# Reshaping a minibinder against a transcriptional repressor

The surface our binder covers, on a transcriptional repressor from Erysipelotrichales, is mostly helical. It offers arginines, small polar residues and a leucine–tyrosine patch, with a stretch of strand at its edge. The 65-residue minibinder meets it with two helices.

Target sequence: MAVKIRQSKQRDAILAILRQSTAHPTAEDVYKQAREELPDISLGTVYRNLNFLADHNLIRRVKTKDNTVHFDGNMTPHYHFVCENCGQIYDIFPTTDATAKLISEVEMTGHKVHYSSINFVGLCAECANTLEVQEHELKEH

Starting binder: MEIEEVEIIVKILEKIDYFLDDLLDEMEDNGEKGTEEYKRIKKIYEIIDKAYVEAFRLLEKLQNQ

Predicted starting complex, target first:
């Protein structure tokens, strides 16, 4: 019947951390931040609330290549780029026209799109440049 | 061990973790935070919470193989 005040505050704090973050934190990152406001919060409570929020589409899960789950509180339409070298997750905001075109192609067959998710995987600009420099140096030695 | 067995373990521990968290919250609202009963329940909660995290980590590992 009634939502407990402490548990409501726990979930709200966790959601606020995700909505304010562009870093795509792990559960442990969220835990460390949540303890600043809620010193008694447990790691299990953080896991439980993150899973509840993700299962109810209030946040999203993003997996890196090492299978670590990261969380994204930004529910506006966007996608992710995951660097397979450094593990950094970047937000990708496609143009409105590109997004509408993809959705239109799906819906032309009669489907109704409620959301979409695309993960691009590769090398971020910084890692790609670093590897090119390393490859150049190896060839000159 | 099958993934479904680990899922059951995780679900049971999750419910116990939630119940104990809820019980501790209720005890705090009733002014019982300093009682011996609260301290004992809190210790039980801490043990269950660690077990839940470990079970969930095991489930994640199995799902990613």

All the structures and binding effects here are computed, and none is measured.

The binder's first helix faces target R6, Q7 and R48, while its second runs from target S42 past Y47 toward N67. Every replacement is in the binder, and each trial is compared with the baseline, the best design so far.

## Trial 1: D25Q and V53M

This pair is expected to weaken the complex greatly. In the baseline, first-helix D25 rests against target R6, and second-helix V53 against target L43 and Y47. The variant has no reliable pose, so contacts cannot say which replacement is responsible.

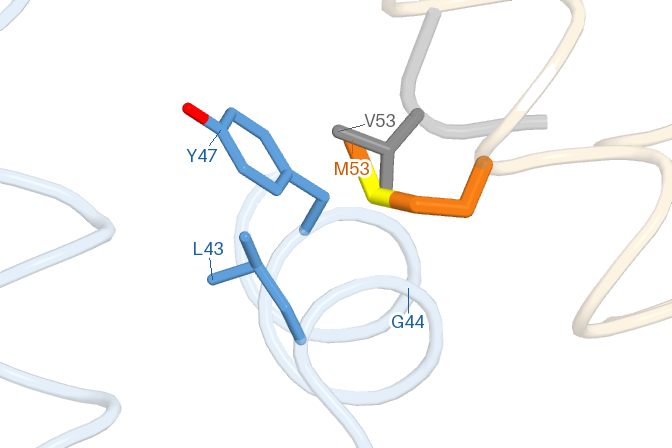
V53M beside target L43, G44 and Y47, with the old side chain gray, the new one orange and target residues blue. In every panel, a dashed line is a polar contact in that particular model; some don't hold up in repeat predictions, and the text doesn't count them.

## Trial 2: Y18E and F56I

Our calculations indicate that these replacements favor complex formation. On the first helix, E18 keeps the tyrosine's contact with target R48 but leaves Q7, which now hydrogen-bonds to binder D22. On the second, I56 keeps target Y47 and releases N51. An acid near an arginine plausibly helps, though either change could drive the gain. Both enter the baseline.

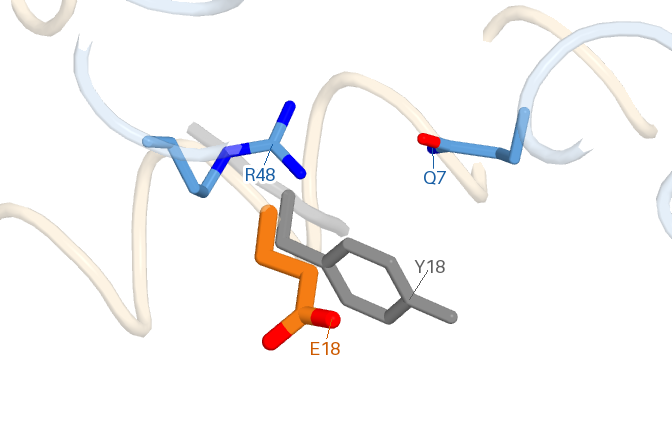
Y18E with target Q7 and R48.

## Trial 3: D21I and D49S

The predicted binding call for this pair is a large loss. Baseline D21 forms salt bridges with target R6 and R48, while D49, on the second helix, hydrogen-bonds to target S42 and the G44 backbone. Both carboxylates disappear, and no dependable pose remains to separate their effects.

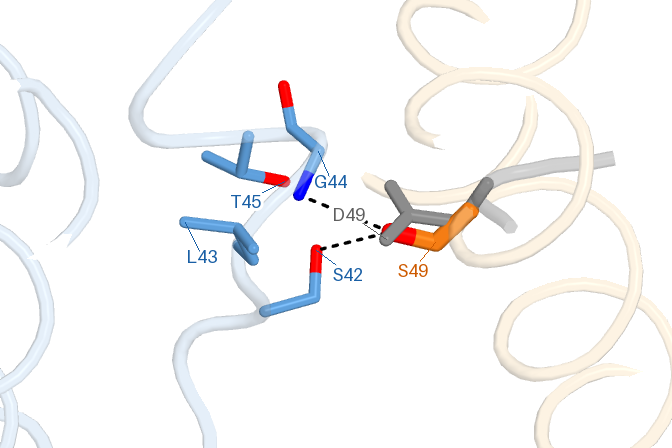
D49S near target S42, G44 and T45.

## Trial 4: K11E and E18S

Predicted binding after these replacements is about the same. Position 11 makes no lasting target contact with either charge, and S18 still lies against target R48. Position 18 apparently can manage without an acid.

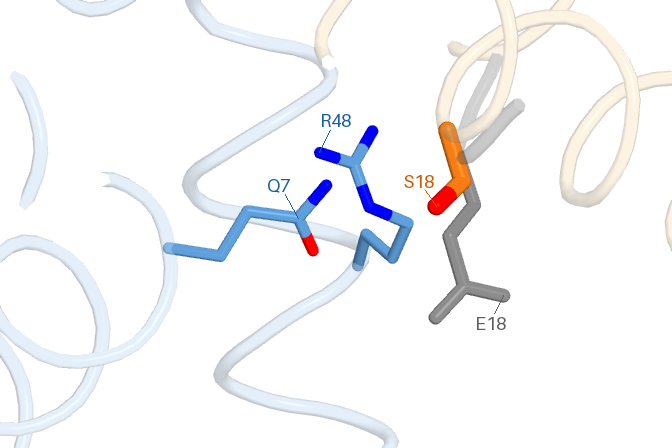
E18S with target Q7 and R48.

## Trial 5: D17Q and D21Y

Relative to the baseline, modelled binding persists roughly unchanged. Both first-helix aspartates give up their salt bridges, but Q17 hydrogen-bonds to target T45 and R48, and Y21 reaches target Q7 and Q10. Binder E18 picks up a salt bridge to R48, so the new contacts may compensate.

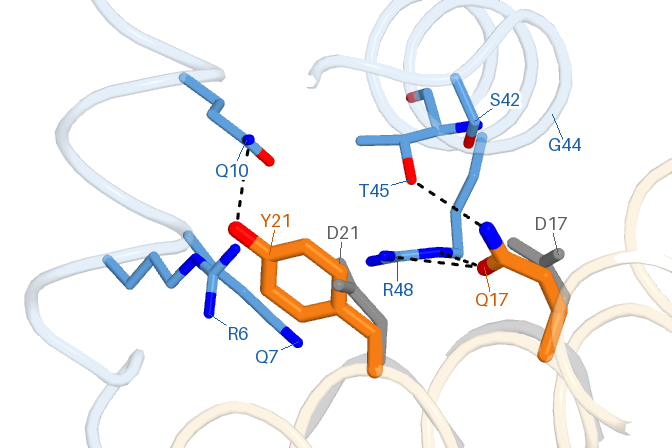
D21Y and D17Q among target R6, Q7, Q10, T45 and R48.

## Trial 6: D25N and Y45A

The modelled complex suggests that this pair loosens binding. N25 loses the aspartate's salt bridge to target R6. On the second helix, A45 loses the tyrosine's hydrogen bonds to target S42 and T45 and its packing on S42. Neither new residue holds the target steadily, and either could account for the decline.

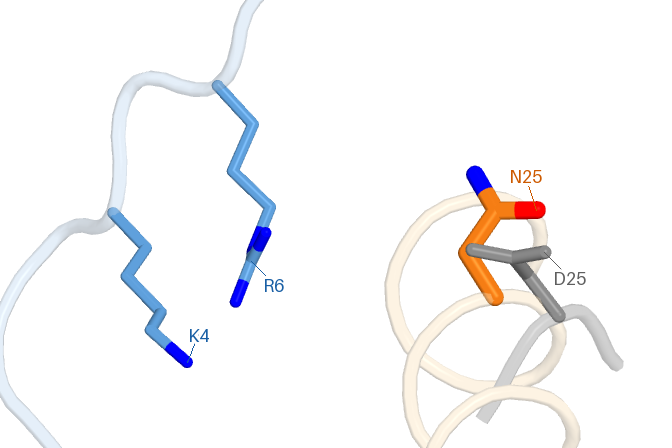
D25N near target K4 and R6.

## Trial 7: D25H and D49A

These replacements are expected to weaken the complex severely. They remove the acid that pairs with target R6 and the one that holds target S42 and G44. The pose is too uncertain to read, but this is another steep drop involving D49.

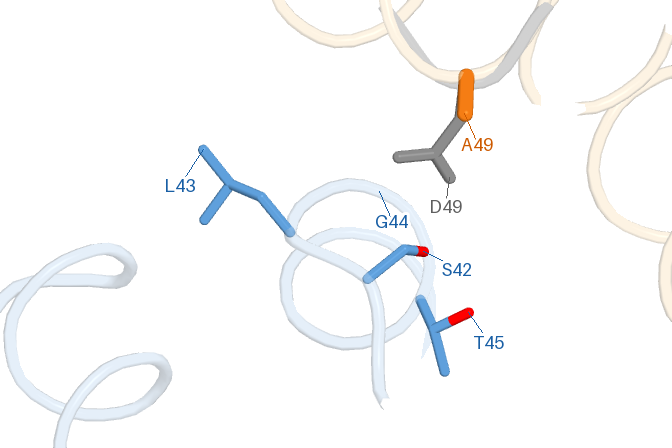
D49A near target S42, G44 and T45.

## Trial 8: Y52H and Q63S

Our calculations indicate that this second-helix pair strongly disfavors complex formation. Y52 lies across target G44 and R48, whereas the smaller histidine only grazes G44. S63 trades a glancing contact with target K63 for a backbone hydrogen bond to N67. Lost aromatic packing is the likelier cause, although it is not isolated.

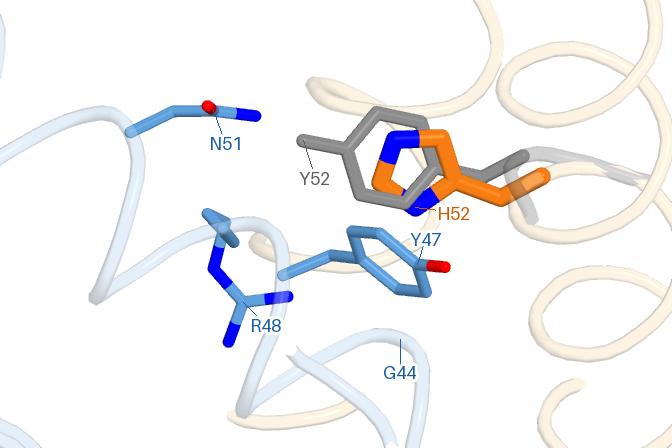
Y52H with target G44 and R48.

## Trial 9: D22E and Y45S

The computed call here is a loss of binding. E22 leaves target K4 and Q7 for a salt bridge with R6, while binder D21 and E28 lose theirs to that arginine. S45 makes no steady target contact. As with alanine, a small residue at 45 accompanies a decline, hinting that the ring matters.

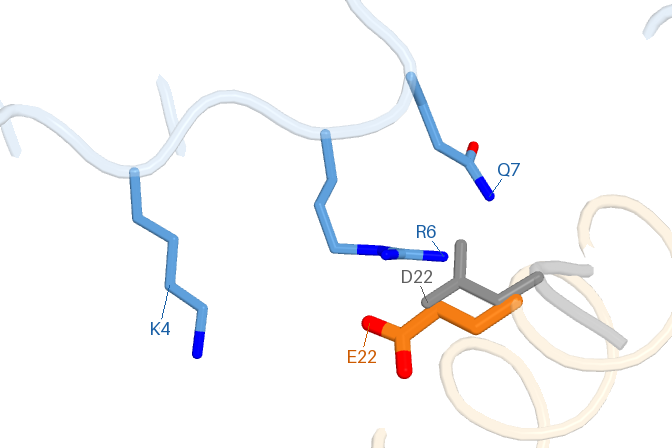
D22E among target K4, R6 and Q7.

## Trial 10: K11M and R57Q

Binding after this pair is predicted to stay about level. M11, like the lysine, has no steady partner. On the second helix, Q57 exchanges a salt bridge with target E28 for a hydrogen bond to target Y47, apparently an even trade.

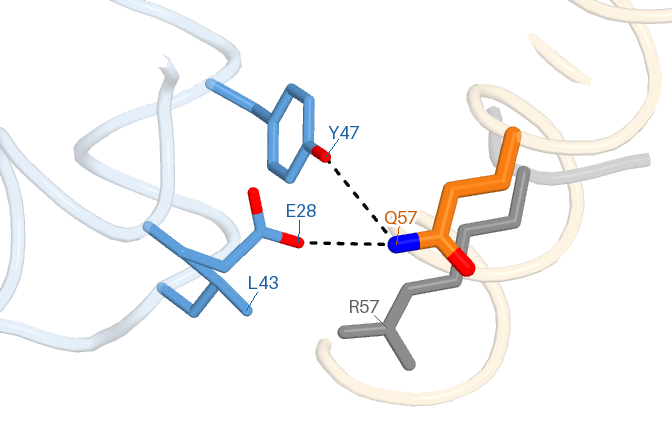
R57Q with target E28 and Y47.

## Trial 11: L24V and D25S

Against the baseline, computed binding holds about steady. V24 gives up only a faint contact with target R6, and S25 hydrogen-bonds to that arginine in place of the salt bridge. Position 25 does not seem to require a negative charge.

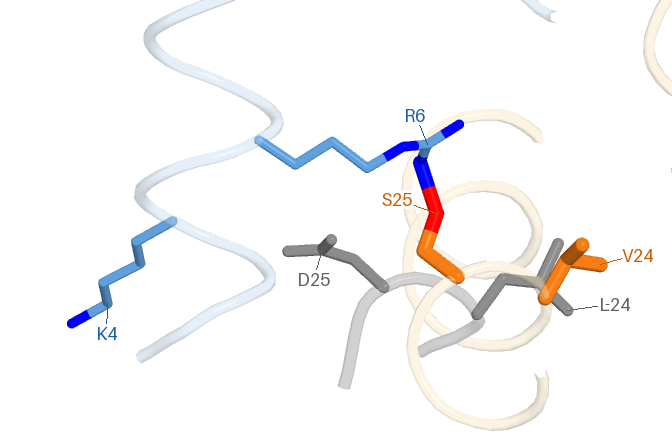
D25S and L24V near target K4 and R6.

## Trial 12: D49N and Y52R

The model suggests that these replacements loosen binding drastically, and it yields no trustworthy pose. Asparagine removes the charge that sits by target S42 and G44. Arginine puts a positive charge where a ring rested on target R48. Either could plausibly disrupt this patch.

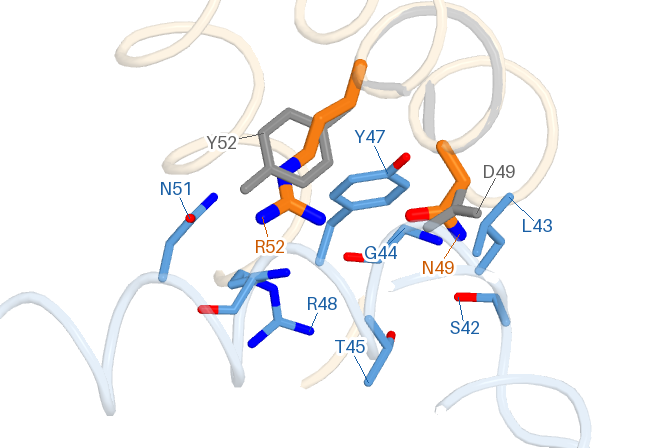
Y52R and D49N laid onto the earlier design's pose, near target S42, G44 and R48.

## Trial 13: D49E and N64Q

This pair is expected to weaken the complex sharply. E49 still hydrogen-bonds to target S42 but misses the G44 backbone, and binder Y45 loses its hold on S42. Near the binder's end, Q64 shifts from target N67 to D66 and T68. Charge alone seems insufficient at 49, where aspartate's shorter reach may matter.

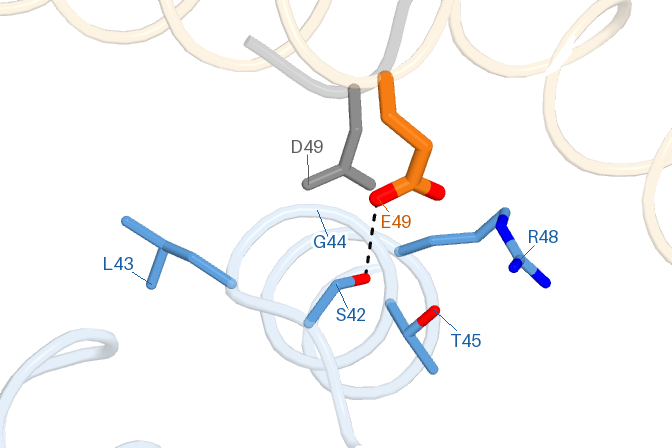
D49E with target S42, G44 and T45.

## Trial 14: D21E and D25W

Our calculations indicate that this pair favors complex formation. E21 keeps the salt bridge to target R48, drops the one to R6, and hydrogen-bonds to Q10 and T45. W25 gives up the aspartate's salt bridge but spreads across target V3, R6, Q7 and Q10. Binder D29 now pairs with R6, and binder E28 no longer does.

The broad indole and the longer acid plausibly cover this surface better, though their contributions cannot be separated. Both join the baseline.

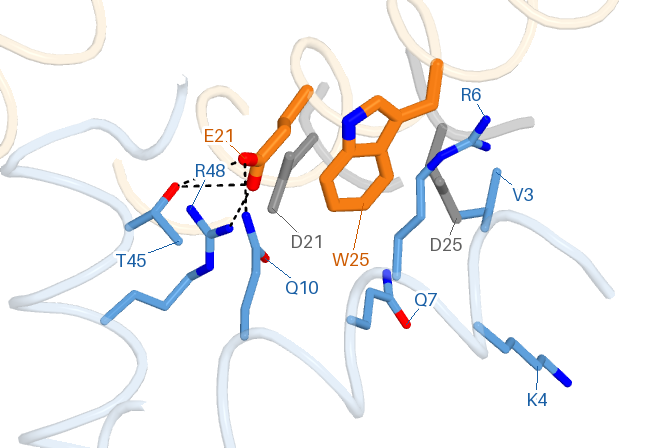
D21E and D25W among target V3, R6, Q7, Q10, T45 and R48.

## Trial 15: D17H and N64S

The predicted call for binding is essentially no change. H17 replaces the salt bridge to target R48 with a hydrogen bond and settles against G44 and T45, which may make up for the lost charge. S64 touches target N67 as the asparagine does.

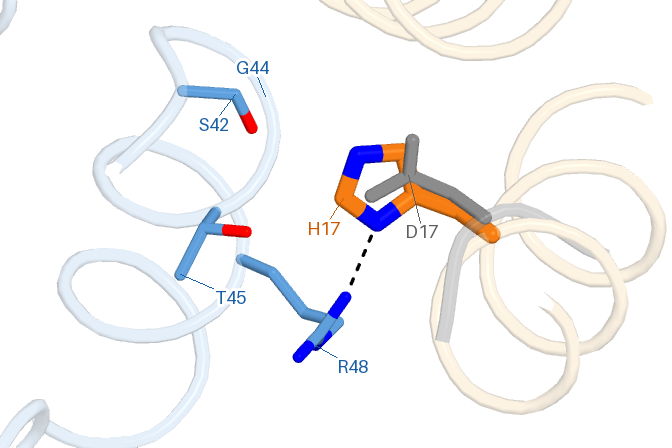
D17H with target G44, T45 and R48.

## Trial 16: E37A and Y45F

Modelled binding after these replacements is about unchanged. Position 37, on the second helix, has no steady target contact either way. F45 loses the hydrogen bonds to target S42 and T45 but still packs on S42. Alongside the alanine and serine variants, this suggests the ring matters more than its hydroxyl.

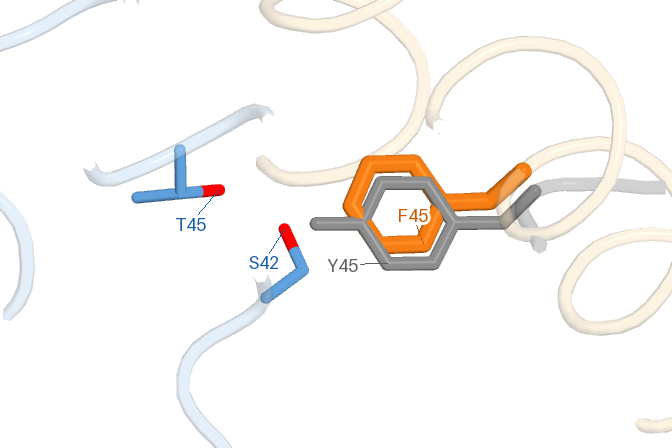
Y45F with target S42 and T45.

## Trial 17: D17H and Y45F

Relative to the baseline, predicted binding remains much the same. H17 again contacts target G44, T45 and R48, and F45 rests on target S42. Each appears tolerated, but combining them brings no clear benefit.

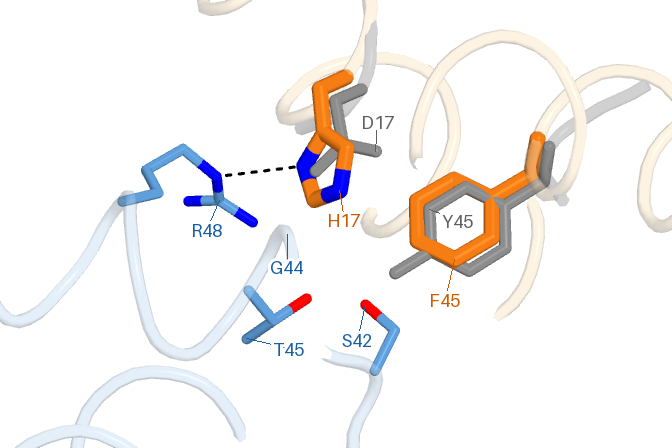
D17H and Y45F near target S42, G44, T45 and R48.

## Trial 18: V53L and E60D

The modelled complex suggests that this second-helix pair loosens binding. L53 keeps target L43 and Y47 and adds G44, but the shorter D60 no longer reaches target V69. Binder R57 also loses its salt bridge to target E28. Extra bulk at 53 or lost reach at 60 could be responsible.

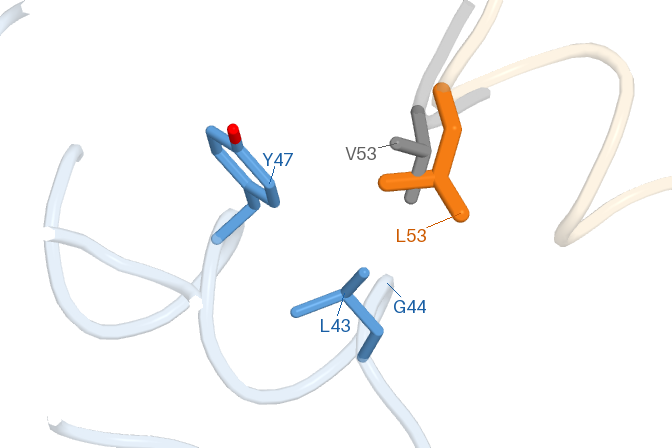
V53L with target L43, G44 and Y47.

## What this target wants from a binder

The best design comes from trial 14 and carries Y18E, D21E, D25W and F56I. Its modelled interface is confident, and its predicted binding is far better than the starting binder's.

Final binder: MEIEEVEIIVKILEKIDEFLEDLLWEMEDNGEKGTEEYKRIKKIYEIIDKAYVEAIRLLEKLQNQ

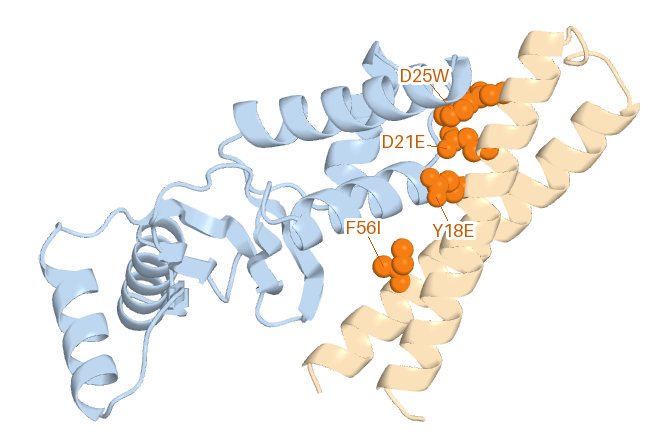
The final complex, with the target pale blue, the binder pale orange and the side chains that differ from the start as orange spheres.

On the first helix, the predictions favor tryptophan at 25, covering target V3, R6, Q7 and Q10, together with glutamate at 21, linking Q10, T45 and R48. Acids surround the target's arginines, but positions 17 and 18 also accept neutral polar residues.

On the second helix, they favor an aromatic ring at 45, aspartate at 49 and tyrosine at 52, gathered around target S42, G44 and R48. Valine at 53 and isoleucine at 56 supply nonpolar packing on target Y47, and glutamate at 60 reaches V69. Positions 11, 37 and 57 appear more forgiving.

The changes to avoid are replacing D49 or Y52, shrinking position 45 to alanine or serine, and enlarging V53. Each is tested only alongside another replacement, but every variant containing one is predicted to bind less well.